# Substitutions in a minibinder against a Xanthomonadales PilZ domain-containing protein

The target was a PilZ domain-containing protein from Xanthomonadales.

Target sequence: MSSARRSVRKRAGESILVTDAMTGKTIGRIGNLSVDGMMLICPRPVAEGSLYQVQFLLTDGERQRRRVEVGIQCLWCEAARTENTHWAGCRIIDIAAAEQHILDGWVGRAAEVV

Starting binder: PMTLKEELRAEFKKHGLDEDFKILEAAVKAGPTAEAYVPLYKITKGKSKKLRKLFLEFLQEQAEEAARRRQ

All structures and changes in binding described here were predicted by computation, and none was measured.

## 1. Binder positions 52 and 56

The first design changed R to L at position 52 and L to F at position 56, both in helix 4. The original residues contacted target M22 and L51, respectively. Predicted binding was far weaker, and the starting binder remained the current lead. Binder F56 spread across target M22, L51, Y52 and Q53, but binder L52 found no stable partner and Q60 lost its packing against target Y52. The larger ring may have displaced its neighbours.

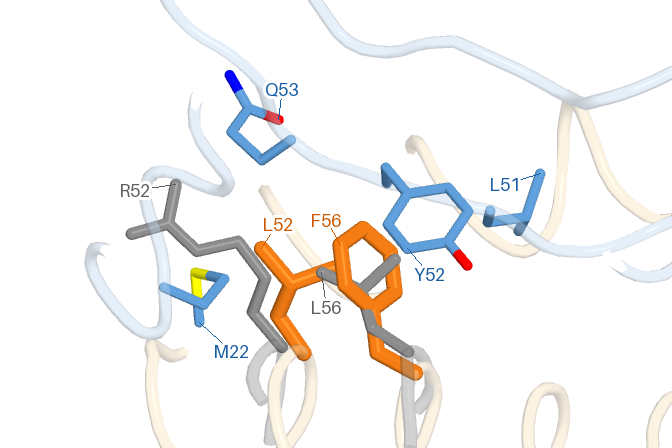
R to L at position 52 and L to F at position 56 beside target M22, L51, Y52 and Q53, with old side chains gray, new ones orange and target residues blue. In every panel, a dashed line is a polar contact in that particular model; the text counts only contacts that most of the models share.

## 2. Binder positions 42 and 60

This design combined K to L at position 42 with Q to H at position 60. Binder K42 had grazed target I93 and D94, while Q60 hydrogen-bonded to the target L51 backbone and lay against Y52. It scored below the current lead. Binder H60 kept both interactions and L42 met target D94, but binder T33 and A63 lost contact with target E48 and S50. Neither substitution could be singled out.

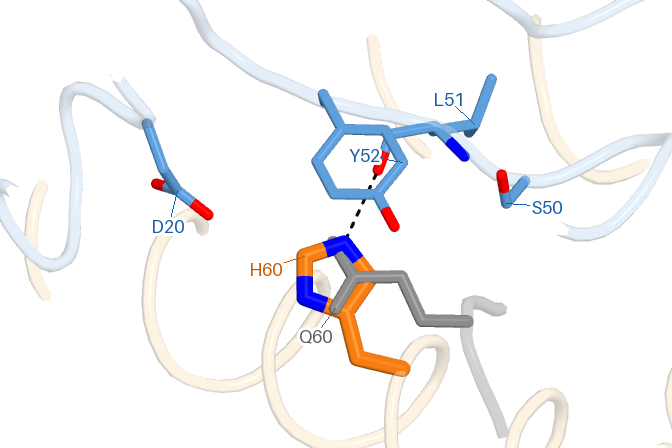
Q to H at position 60, with target D20, S50, L51 and Y52.

## 3. Binder position 56

The sole substitution was L to V at position 56, where leucine rested on target L51. The design was a much poorer predicted binder. Valine touched target M22 instead, and binder Q60 no longer packed against target Y52. The shorter side chain probably could not reach L51.

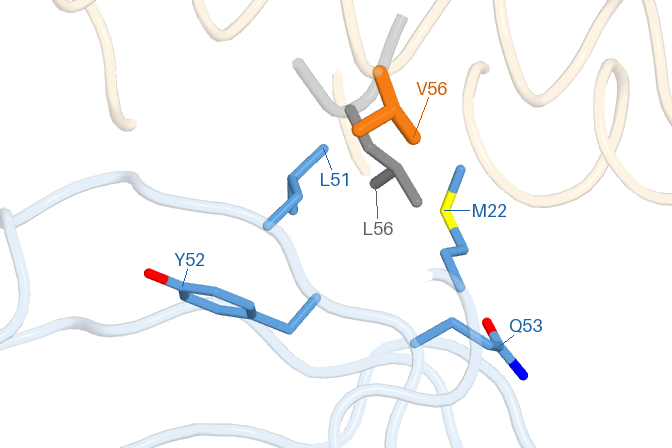
L to V at position 56, with target M22, L51, Y52 and Q53.

## 4. Binder positions 56 and 59

Two leucines contacting target L51 were replaced: L to F at position 56 and L to V at position 59. The design ranked far lower. Both new residues still touched L51, and the ring also reached target M22, Y52 and Q53. However, binder Q60 exchanged its interactions with target L51 and Y52 for a hydrogen bond to S50, suggesting that helix 4 sat less favorably.

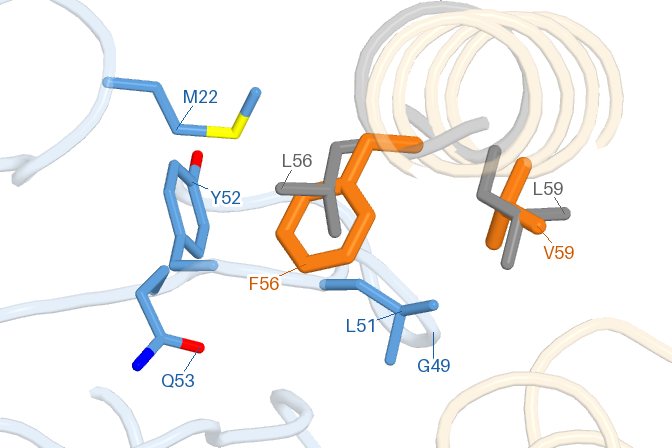
L to F at position 56 and L to V at position 59, with target M22, G49, L51, Y52 and Q53.

## 5. Binder positions 32 and 52

Here P to I at position 32 accompanied R to K at position 52. The loop proline had lightly touched target E48, G49 and Q73, and the arginine lay against M22. The design scored far below the current lead. Its placement on the target was too uncertain for contacts to explain the result.

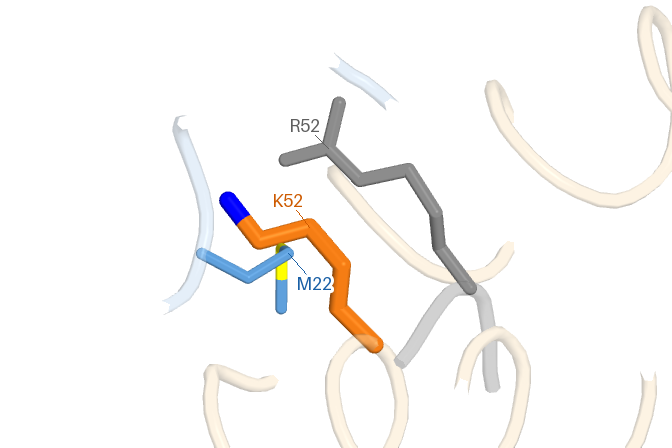
R to K at position 52, with target M22.

## 6. Binder positions 42 and 56

The substitutions were K to L at position 42, which skirted target I93 and D94, and L to I at position 56, which contacted target L51. Predicted binding was much weaker. Binder L42 met target D94 and I56 touched M22 and L51, but binder R52 left M22 and T33 shifted from target E48 to L75. Isoleucine's branching near the backbone may have fitted poorly, although its effect was not isolated.

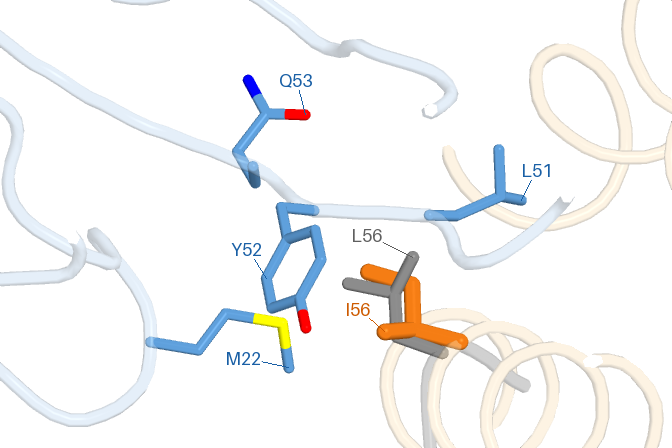
L to I at position 56, with target M22, L51, Y52 and Q53.

## 7. Binder position 52

This design changed R to Y at position 52, replacing a residue that lay against target M22. It ranked lower than the current lead, still the starting binder. Tyrosine retained M22 and added packing and a hydrogen bond with target Q53. These gains did not explain the decline.

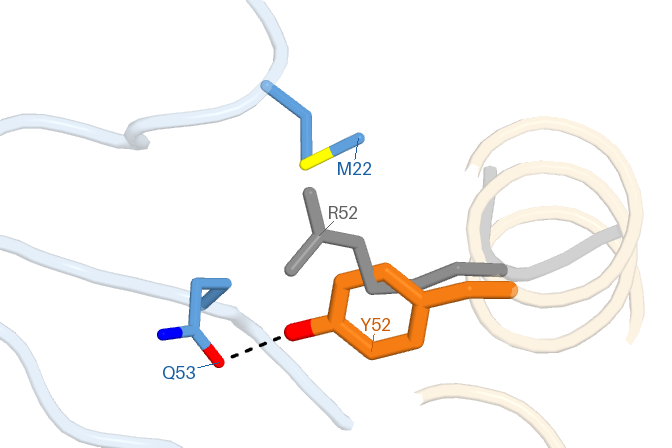
R to Y at position 52, with target M22 and Q53.

## 8. Binder position 52

The arginine against target M22 was next changed from R to L at position 52 alone. Predicted binding was far stronger, and this design became the current lead. Leucine kept the M22 contact, while binder L56 extended to target Y52 and Q53, and binder Y41 reached target G71. A compact, uncharged side chain probably suited the nonpolar methionine better. Design 1 differed from this one only by F56, implicating that ring in its poor result.

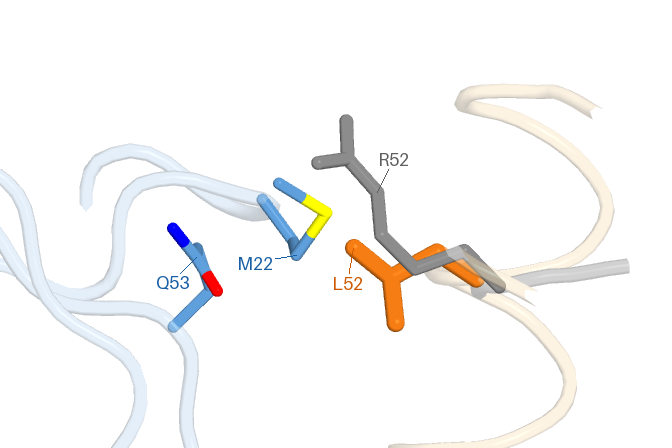
R to L at position 52, with target M22 and Q53.

## 9. Binder positions 46 and 60

G to E at position 46, which had no lasting target contact, was paired with Q to R at position 60, which engaged the target L51 backbone and Y52. The design was a far poorer predicted binder. Binder R60 formed a salt bridge with target D20 and a hydrogen bond with Y52, but gave up the backbone bond. That loss may have mattered, as may replacing a flexible glycine, although binder E46 stayed clear of the target.

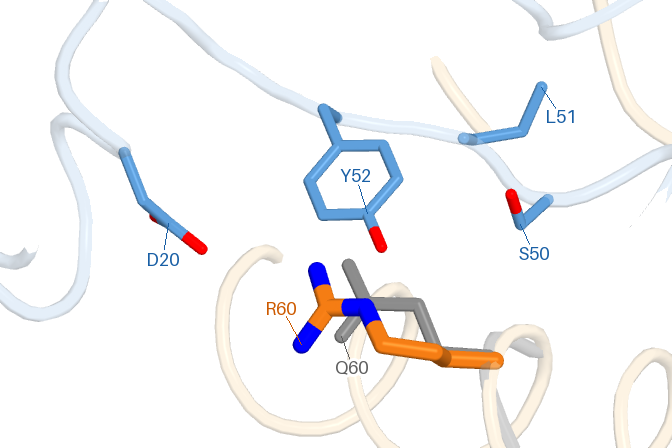
Q to R at position 60, with target D20, S50, L51 and Y52.

## 10. Binder positions 52 and 64

This design carried L to A at position 52 and E to P at position 64. The leucine had covered target M22, and the glutamate had brushed A47. It ranked far lower. Alanine scarcely reached M22, and binder Y41 lost packing against target G71, I93 and D94. Proline, which lacks a backbone amide hydrogen, may also have disrupted helix 4.

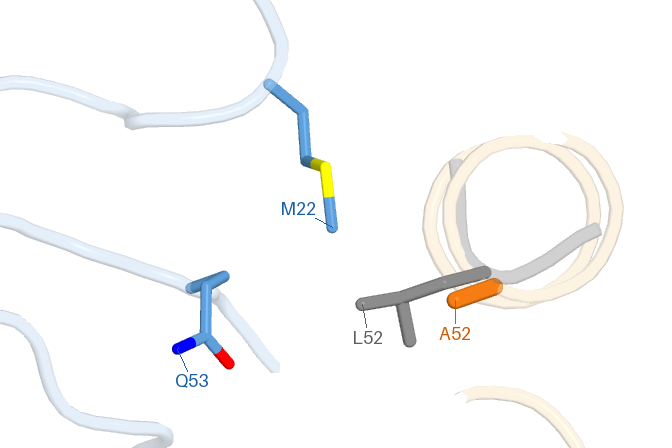
L to A at position 52, with target M22 and Q53.

## 11. Binder position 60

Q to Y at position 60 replaced the side chain that bonded to the target L51 backbone and rested on Y52. The design scored well below the current lead, a large drop. Tyrosine lost the hydrogen bond and only grazed Y52, while binder L56 and A63 lost target Y52 and S50. The ring was probably poorly shaped to serve this strand's backbone.

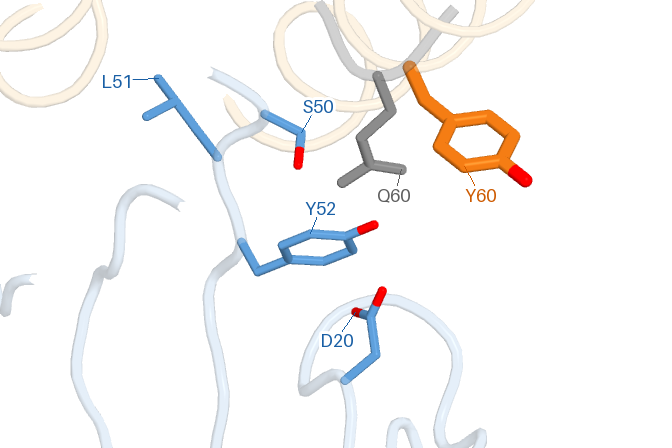
Q to Y at position 60, with target D20, S50, L51 and Y52.

## 12. Binder position 70

R to Q at position 70 altered a residue forming a salt bridge with target E48. Predicted binding was essentially unchanged, and the substitution was not retained. Glutamine made no persistent contact, suggesting that the bridge, near the binder's terminus, contributed little.

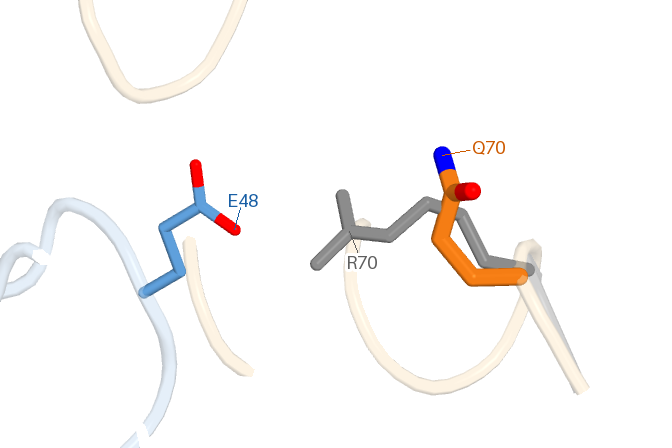
R to Q at position 70, with target E48.

## 13. Binder positions 49 and 52

Two residues touching target M22 were changed: K to R at position 49 and L to A at position 52. The design ranked about level with the current lead, which was kept. Binder R49 retained M22 and hydrogen-bonded to the target A21 backbone, while A52 hardly touched M22. Binder Y41 lost the same packing as in design 10. Either arginine compensated for alanine, or proline caused most of that earlier decline.

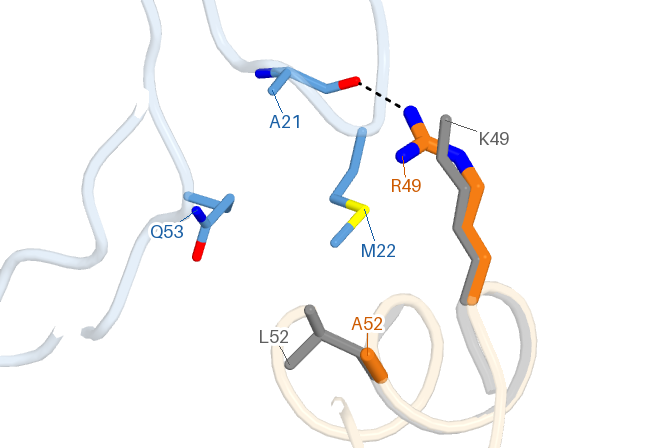
K to R at position 49 and L to A at position 52, with target A21, M22 and Q53.

## 14. Binder position 65

E to K at position 65 reversed a helix 4 charge with no regular target partner. The design scored about the same and was not carried forward. Lysine also stayed off the target, which likely explained the indifference.

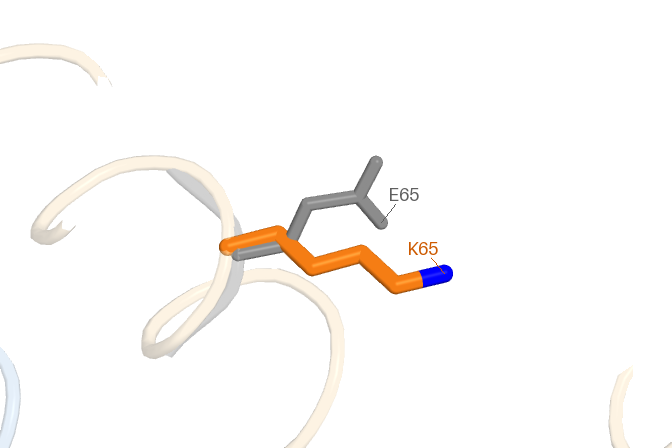
E to K at position 65, with no target residue close enough to be drawn.

## 15. Binder positions 45 and 56

The substitutions were K to L at position 45 and L to Y at position 56. Lysine had formed a salt bridge with target D94, and leucine contacted target M22, L51, Y52 and Q53. Predicted binding was far weaker. Binder Y56 hydrogen-bonded to target D20 and the Q53 backbone but lost L51, while binder L45 touched D94 without balancing its charge. Either loss could have been responsible.

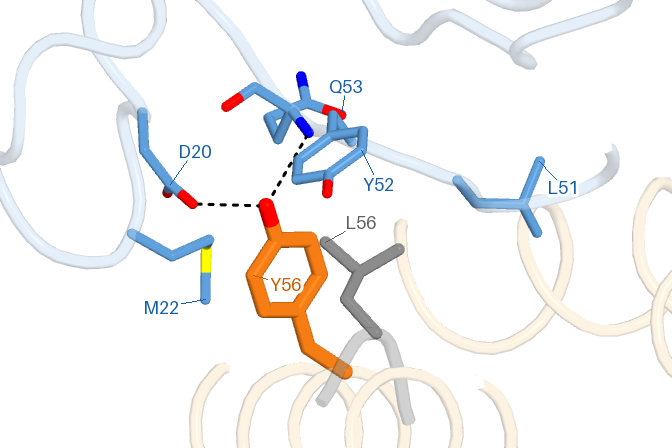
L to Y at position 56, with target D20, M22, L51, Y52 and Q53.

## 16. Binder positions 20 and 59

D to A at position 20, in helix 2 and without a stable target contact, accompanied L to N at position 59, which lay against target L51. The design was a better predicted binder and became the current lead. Binder N59 kept that packing and added a hydrogen bond to the L51 backbone, although binder L56 lost target Q53. The new bond plausibly helped, but a contribution from binder A20, still off the interface, could not be excluded.

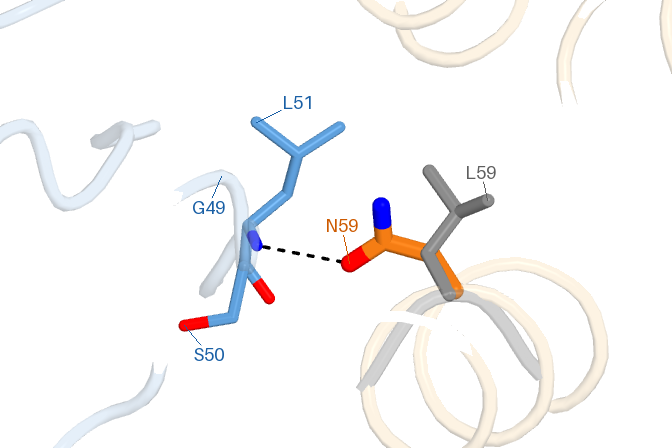
L to N at position 59, with target G49, S50 and L51.

## Overall result and target preferences

Design 16 was the best overall and ranked far above the start. It carried D to A at position 20, R to L at position 52 and L to N at position 59, and its interface was confidently predicted.

Final binder: PMTLKEELRAEFKKHGLDEAFKILEAAVKAGPTAEAYVPLYKITKGKSKKLLKLFLEFNQEQAEEAARRRQ

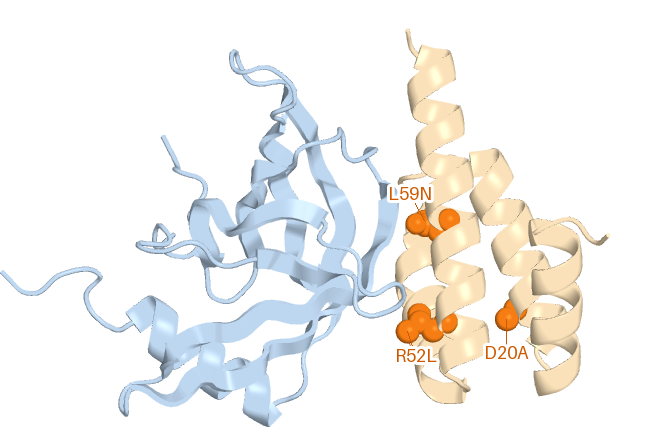
The final complex, with the target pale blue, the binder pale orange and side chains differing from the start as orange spheres.

The predictions favored a helix 4 that covered target M22, L51 and Y52 with medium-sized nonpolar side chains, namely leucines at binder positions 52 and 56. They also favored amides at positions 59 and 60, both hydrogen-bonding to the target L51 backbone. From helix 3, binder V38, Y41 and K45 engaged target I93 and D94, with Y41 also bonding to Q53, although these positions were never tested alone. The charges at binder positions 65 and 70 mattered little.

The predictions disfavored tyrosine at position 52 or 60, every tested replacement of binder L56 (some only in combination), and probably proline within helix 4. Extra contacts from larger side chains did not by themselves mean stronger predicted binding.